Side-chain replacements in a minibinder against a Streptococcus cristatus DUF4352 protein

The target was a DUF4352 domain-containing protein from Streptococcus cristatus.

Target sequence: MKKFLFFSGIVLASFLLASCKDSYSEKSETTIEIRNSSHDKKQSTPSKIGDSYIFTENDITARSHGGVGLKATINSAEIKEIKNVNQEVVKAVVFQWTAENTTDHYIDLVGFTIIDGAGNPARSTFSEGISTFPVDGIGPGMKVNITEVYQVENDSKPYTIMYEDHSWTVE

The site consisted largely of target loops and neighboring strands, mixing nonpolar side chains (V85, F126, F133, V135) with charged ones (D108, R123, E128, E148). The 77-residue binder faced it mainly with helix 4.

Starting binder: MKLYKKTVEDVKALDDEGVKELLEFVRENKEELKEKLKAGELDSDEDVFGIISKLADTNETIDKIYHKIQHIIFSEN

Here is the predicted structure of the unmutated complex.
């Protein structure tokens, strides 16, 4: 897609218009082979379930969305059957995370990118009685516990839960 | 509910202001949208929500917009 990424709230809307022109990067392959090796080893060390990550100014995607100073912790993750927005029973990654706003200003939250063990992206959904997401973001110093539900086609592990520039691996 | 018509090209071209307007429309109409979404009735090629739900399958950016839409619709507050 050549269009820039959309994200909810103030930061999400801004980012979609400003997404980089080298966009979804299929063609970055020609320069990437060496750079990917270096950057992946240095930048892509994923956290484990239970670990926290605090987004900084060096996290370019998070910075562009106003997420610097958010502390994110993925507390647990499991695959199970849930009822989706269409009332159909489906497989989903259900994970609990904690969002803590360590700043003196408002932070709007965005959705995750989730990749299953077969390399396929999961789809966002909602399950009544399970999903909890603060659609209006979180105020200064607030700490909220959130349950997210993403529909998957298989239960292959390991899967990756990615928020902005950072990921957690579920073994 | 007002008709919120868009083409696929229009949805792909949404800028920040367009997304804000879309989310405000969702907030103003969430009860009707909830009923339609549960019933699978947001599947028109001329309806912005049908287009978004289909594009979300293959477009990470659109999926994040759809994530927000779904949570607004089903939010109790």
């Amino acid at each position: 897609m050549k269009k820039f990424l959309f994200f909810s709230g103030i930061v999400l809307a801004s980012f979609l218009l400003a997404s980089c022109k080298d966009s979804y990067s299929e063609k970055s392959e020609t320069t990437i082979e060496i750079r990917n090796s270096s950057h992946d080893k240095k930048q892509s060390t994923p956290s484990k379930i239970g670990d926290s990550y605090i987004f900084t100014e060096n996290d370019i995607t998070a910075r562009s969305h106003g997420g610097v100073g958010l502390k994110a912790t993925i507390n647990s993750a499991e695959i199970k059957e849930i009822k989706n927005v269409n009332q159909e029973v489906v497989k989903a990654v259900v994970f609990q995370w904690t969002a803590e706003n360590t700043t003196d200003h408002y932070i709007d939250l965005v959705g995750f990118t989730i990749i299953d063990g077969a390399g396929n992206p999961a789809r966002s959904t909602f399950s009544e009685g399970i999903s909890t997401f603060p659609v209006d973001g979180i105020g200064p110093g607030m700490k909220v516990n959130i349950t997210e539900v993403y529909q998957v086609e298989n239960d292959s592990k390991p899967y990756t839960i990615m928020y902005e520039d950072h990921s957690w691996t579920v073994e | 509910m007002k008709l919120y018509k868009k083409t696929v090209e229009d949805v792909k071209a949404l800028d920040d202001e367009g997304v804000k307007e879309l989310l405000e429309f969702v907030r103003e109409n969430k009860e009707e949208l909830k009923e339609k979404l549960k019933a699978g009735e947001l599947d028109s090629d001329e309806d912005v929500f049908g287009i978004i739900s289909k594009l979300a399958d293959t477009n990470e950016t659109i999926d994040k917009i759809y994530h927000k839409i779904q949570h607004i619709i089903f939010s109790e507050n």

All structures and binding outcomes were computational predictions, not measurements. Each mutant was made from the reference, the best design up to that point. Replacements were always in the binder, and residues numbered above 77 belong to the target.

1. H71→Q, checked in silico, looked like an upgrade and became the reference. In helix 4, both histidine and glutamine lay against target F126 and F133. The pose shifted and the backbone of binder D57 gained a hydrogen bond to R123, so the benefit may have come from repositioning.

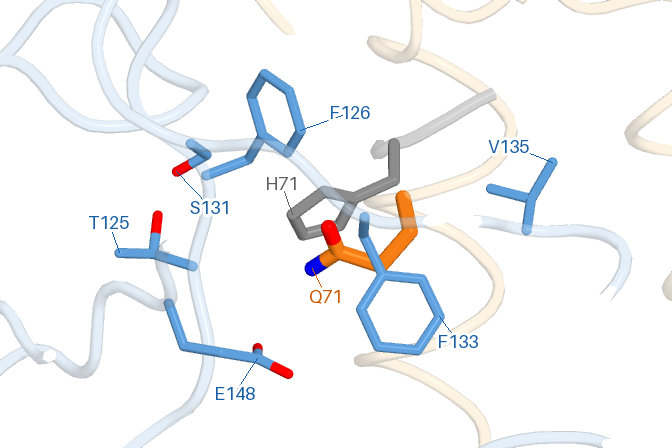
H71→Q near target F126, F133 and V135, with the old side chain gray, the new one orange and target residues blue. These views use one predicted model apiece and draw its polar contacts as dashes; the discussion ignores those that don't recur across predictions.

2. For L14→M, K38→T and A56→Y together, the prediction was essentially unchanged affinity, and the reference stood. Loop position 14 made no lasting target contact. In helix 2, threonine gave up the salt bridge from K38 to E128, while in helix 3, tyrosine lay against R123 and S124 and hydrogen-bonded to the A122 and S124 backbone. The pose shifted, and gains and losses may have cancelled.

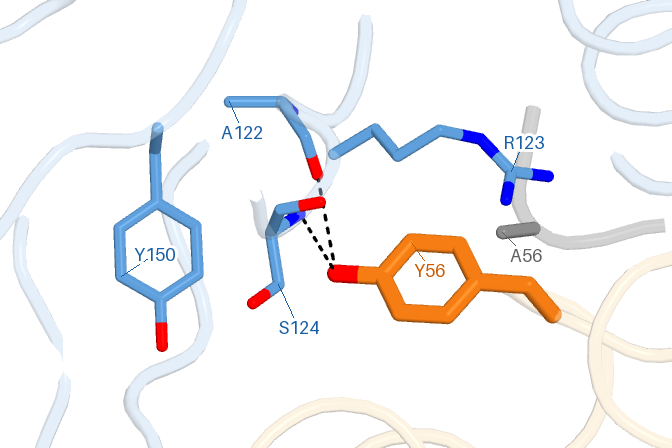
A56→Y beside target A122, R123 and S124.

3. In predicted binding, T61→E was an improvement, and it was carried forward. This helix 4 threonine had only grazed target L17, and glutamate found no stable partner. The binder shifted, bringing D57 against R123 but losing backbone hydrogen bonds to that arginine. The contacts did not explain the gain.

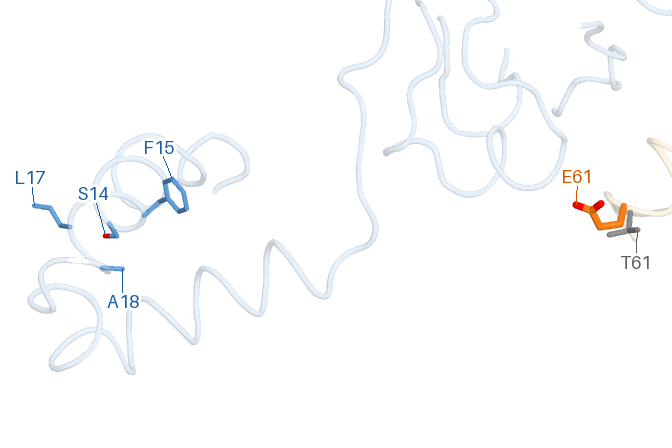
T61→E near target S14, F15, L17 and A18.

4. With Q70→S, computed affinity was neither clearly gained nor lost, and the reference was kept. In helix 4, glutamine had rested on V85 and T125 and hydrogen-bonded to S124, whereas serine hardly reached the target. Those bonds appeared dispensable, or were offset by new ones, such as from binder Q71 to the T125 backbone.

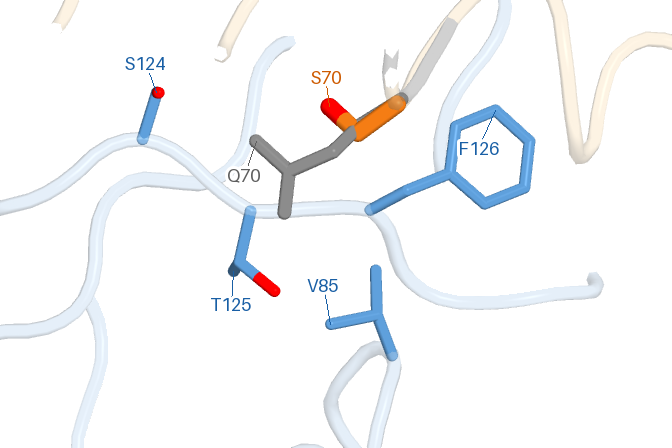
Q70→S with target V85, S124, T125 and F126.

5. Versus the reference, K68→S was predicted to bind far worse and was discarded. The helix 4 lysine had formed a salt bridge with D108, leaned on V135 and hydrogen-bonded to its backbone. The mutant could not be placed reliably on the target, plausibly because serine lacked both the reach and the charge.

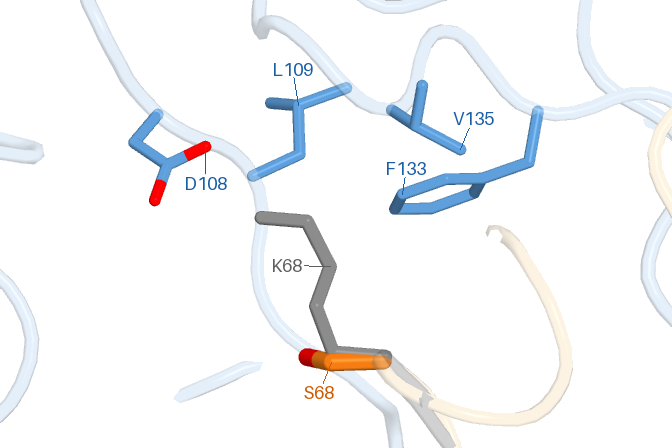
K68→S near target D108, F133 and V135, with the mutant superposed on the earlier pose.

6. F74→G, evaluated computationally, looked like a severe downgrade and was dropped. Near the end of helix 4, the ring had covered V85, F126 and E128. Glycine scarcely met F126, and binder Q71 also left that residue as the pose moved. Lost nonpolar burial was the likely cause, perhaps compounded by glycine's poor helix propensity.

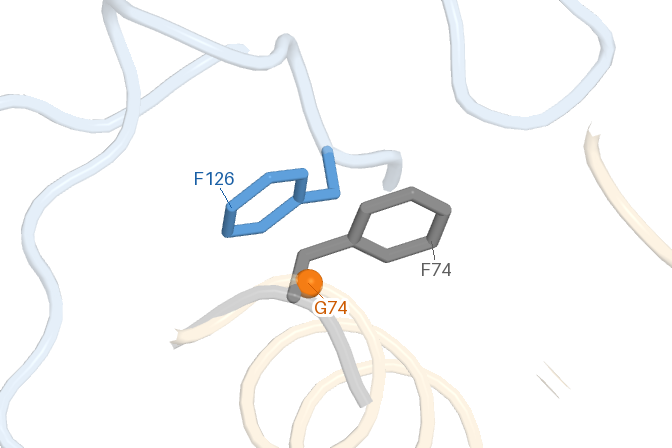
F74→G beside target F126, with the old binder superposed on the new pose.

7. For E60→P, D63→N and H67→K, the predicted outcome was a gain of affinity, and all three helix 4 replacements entered the reference. Position 60 exchanged contact with T113 for packing on V110 and a backbone-to-backbone hydrogen bond with G111. N63 still bonded to S124 and added Y150 and the F112 backbone. K67 stayed against F133 and Y150, turned histidine's hydrogen bond with E148 into a salt bridge, and bonded to S124 and the T125 and V149 backbone. In the shifted pose, binder K34 also paired with E128. The richer polar network probably helped, although no single replacement could be credited.

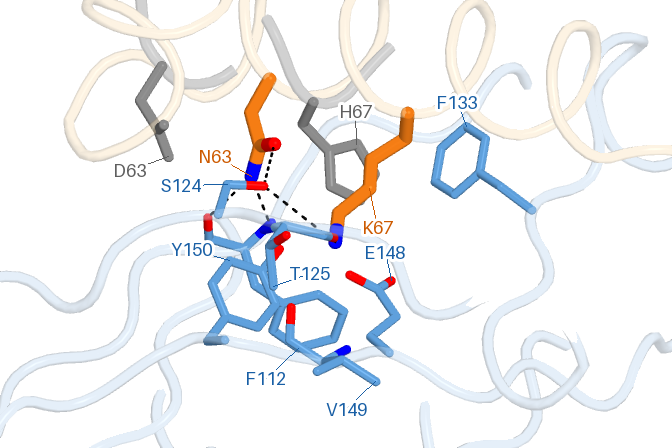
H67→K and D63→N among target F112, S124, T125, E148, V149 and Y150.

8. In modelled binding, A56→I was a step backward and was not kept. Alanine had only brushed S124; isoleucine pressed on R123 and S124. Meanwhile, binder D57 and Y66 lost their hydrogen bonds to the S124 backbone, and T58 left P121. The branched side chain may have disturbed its neighbors, although bulk alone was a doubtful explanation, since tyrosine had been tolerated in an earlier combination.

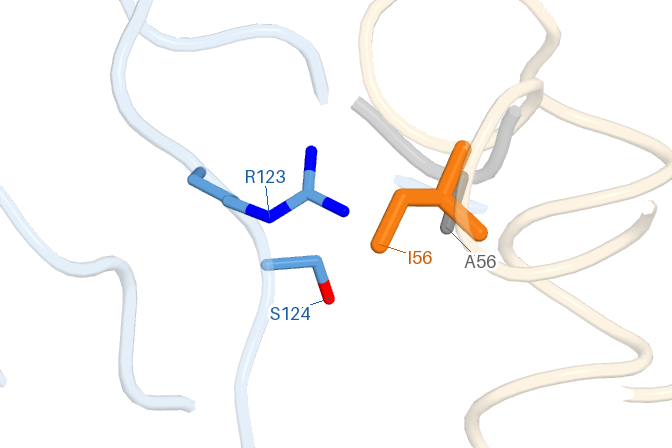
A56→I against target R123 and S124.

9. As a result of G40→D, D57→V and K64→R, predicted affinity was lost, and the reference stood. Loop residue D40 made fuller contact with N86, and in helix 4, R64 preserved lysine's salt bridge with D108 and packing on L109 and V110. Valine at loop position 57 reached P121 but forfeited the R123 salt bridge and the S124 backbone bond. That loss was a plausible cause, though it was not isolated and the pose also changed.

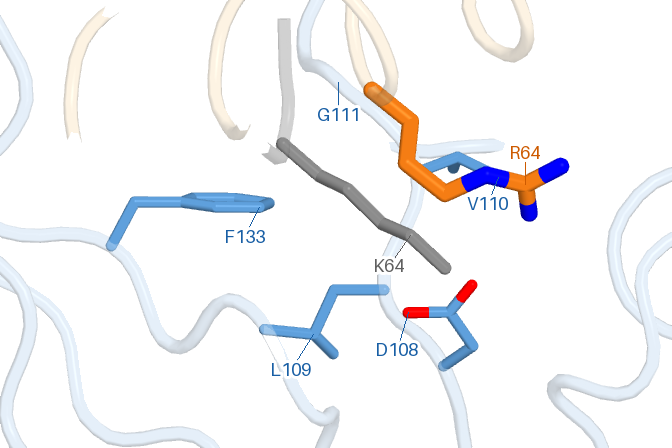
K64→R near target D108, L109 and V110.

10. Q70→A was computed to bind about as well as the reference, which was retained. Glutamine had by then been lying on V85 and F126, and alanine kept only F126. As with serine, the result suggested that a long side chain added little here.

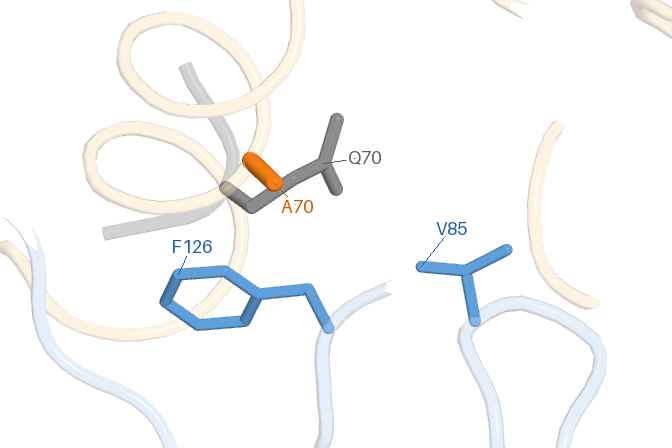
Q70→A beside target V85 and F126.

11. K12→Q, P60→K and Q70→L together looked like a downgrade in silico and were set aside. Position 12, in helix 1, stayed clear of the target, while K60 and L70 reproduced their predecessors' contacts. However, binder D57 and N63 lost hydrogen bonds to the target backbone, and T58 left P121. Proline's rigidity may have organized this stretch, but the combination left that uncertain.

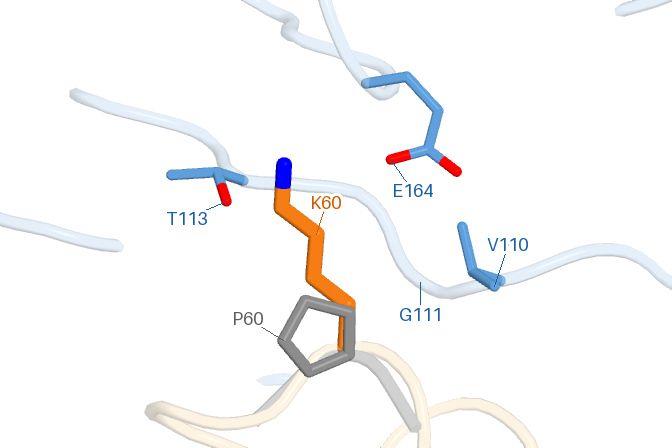
P60→K near target V110, G111 and T113, with the old binder superposed on the new pose.

12. For K38→E, the prediction was no appreciable change in affinity, so lysine remained. Glutamate kept the packing on Q87 and added a hydrogen bond to it, but brought a negative charge close to E128. The bond and the repulsion may have balanced.

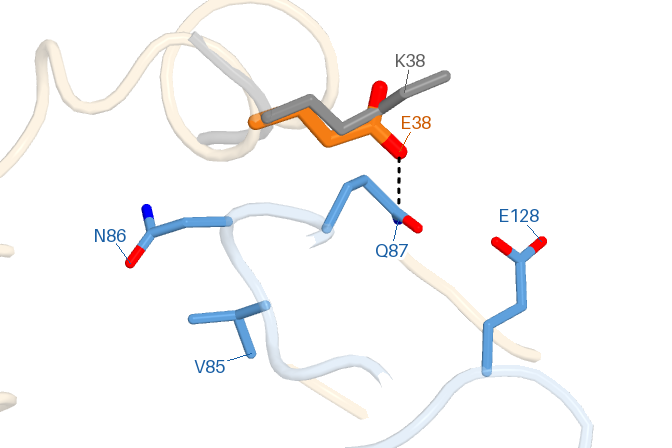
K38→E near target N86, Q87 and E128.

13. In predicted binding, F74→R was a large step backward and was rejected. Arginine touched F126 but not V85 or E128. The pose shifted, and in binder helix 2, K34 lost its salt bridge to E128, L37 its bond to N86 and K38 its contact with Q87. Together with glycine, this suggested that the patch needed a large nonpolar side chain.

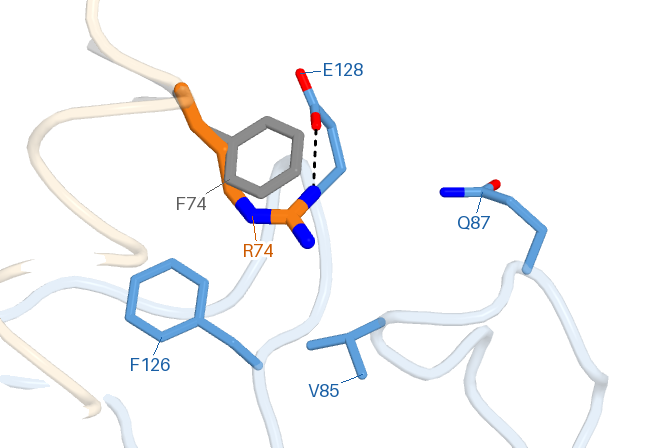
F74→R near target V85, F126 and E128, with the old binder superposed on the new pose.

14. With G40→P, K64→V and I72→D, much of the computed affinity was lost, and none was adopted. Position 40 had only slight contact before and after. V64 packed on L109, V110 and F133 but could not pair with D108, and at helix 4 position 72, aspartate largely abandoned isoleucine's contact with V135. The pose moved, and binder K34 and L37 lost contacts. Removing a salt bridge and putting a charge beside a nonpolar residue could both have contributed.

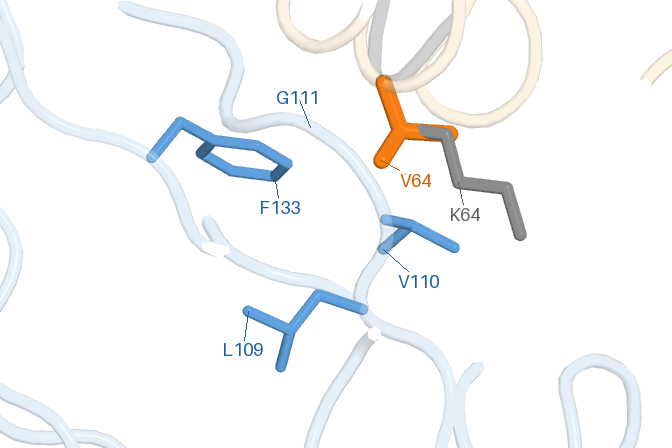
K64→V beside target L109, V110 and F133, with the old binder superposed on the new pose.

15. Versus the reference, T58→P was predicted to bind much more weakly and was discarded. In the loop before helix 4, threonine had rested on P121, whereas proline held no consistent contact. Binder D57 lost its packing on R123, and L37 came away from V85 and N86. Proline's restricted backbone may have reshaped the loop and displaced the binder.

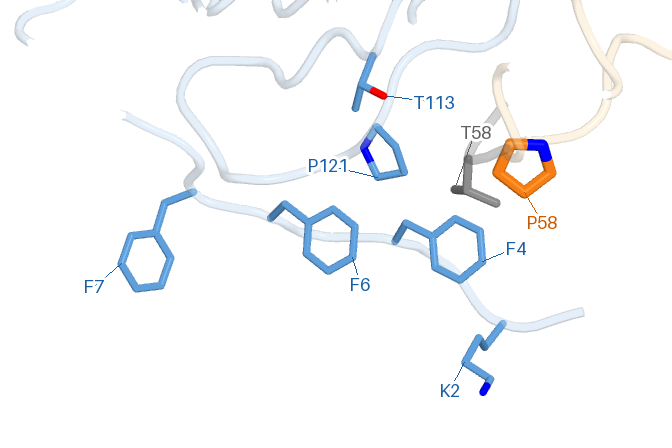
T58→P with target T113, P121 and the N-terminal residues K2, F4, F6 and F7.

16. S53→F, checked in silico, looked like a downgrade and was not retained. The helix 3 serine had hydrogen-bonded to R123. Phenylalanine, lacking the hydroxyl, found no lasting partner, and binder K67 lost its bond to the V149 backbone. The missing polar contacts probably accounted for the decline.

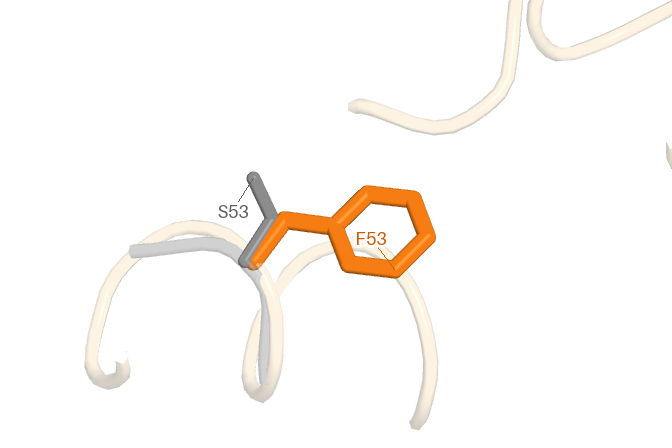
S53→F with the old binder superposed on the new pose and no target residue near enough to draw.

The best design was mutant 7, carrying E60→P, T61→E, D63→N, H67→K and H71→Q. It was predicted to bind far better than the starting binder, with a confidently modelled interface.

Final binder: MKLYKKTVEDVKALDDEGVKELLEFVRENKEELKEKLKAGELDSDEDVFGIISKLADTNPEINKIYKKIQQIIFSEN

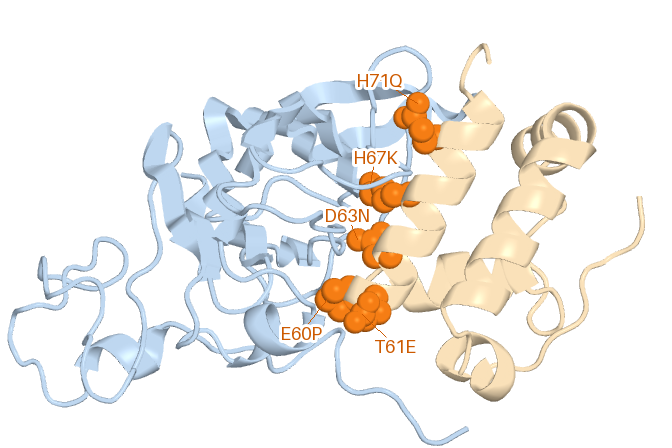
The final complex, with the target pale blue, the binder pale orange and side chains differing from the start as orange spheres.

Overall, the predictions favored an interface carried by helix 4. The clearest preferences were for a large nonpolar ring at binder position 74, over target V85 and F126, and a long cationic side chain at 68, reaching D108 and V135. They also favored glutamine at 71, against F126 and F133, and glutamate at 61, which ended up hydrogen-bonded to target H65. P60, N63 and K67 were favored as a set, supplying backbone pairing with G111, hydrogen bonds around S124 and a salt bridge to E148.

Ahead of that helix, the predictions favored serine at 53, facing R123, alanine over isoleucine at 56, and threonine at 58, on P121. Support for acidic D57, cationic K64 and nonpolar I72 came only from combined replacements. Positions 38 and 70 tolerated the single replacements tried. The changes to avoid, by these predictions, were glycine or arginine at 74, serine at 68, proline at 58 and, less severely, added nonpolar bulk that cost hydrogen bonds around target R123 and S124.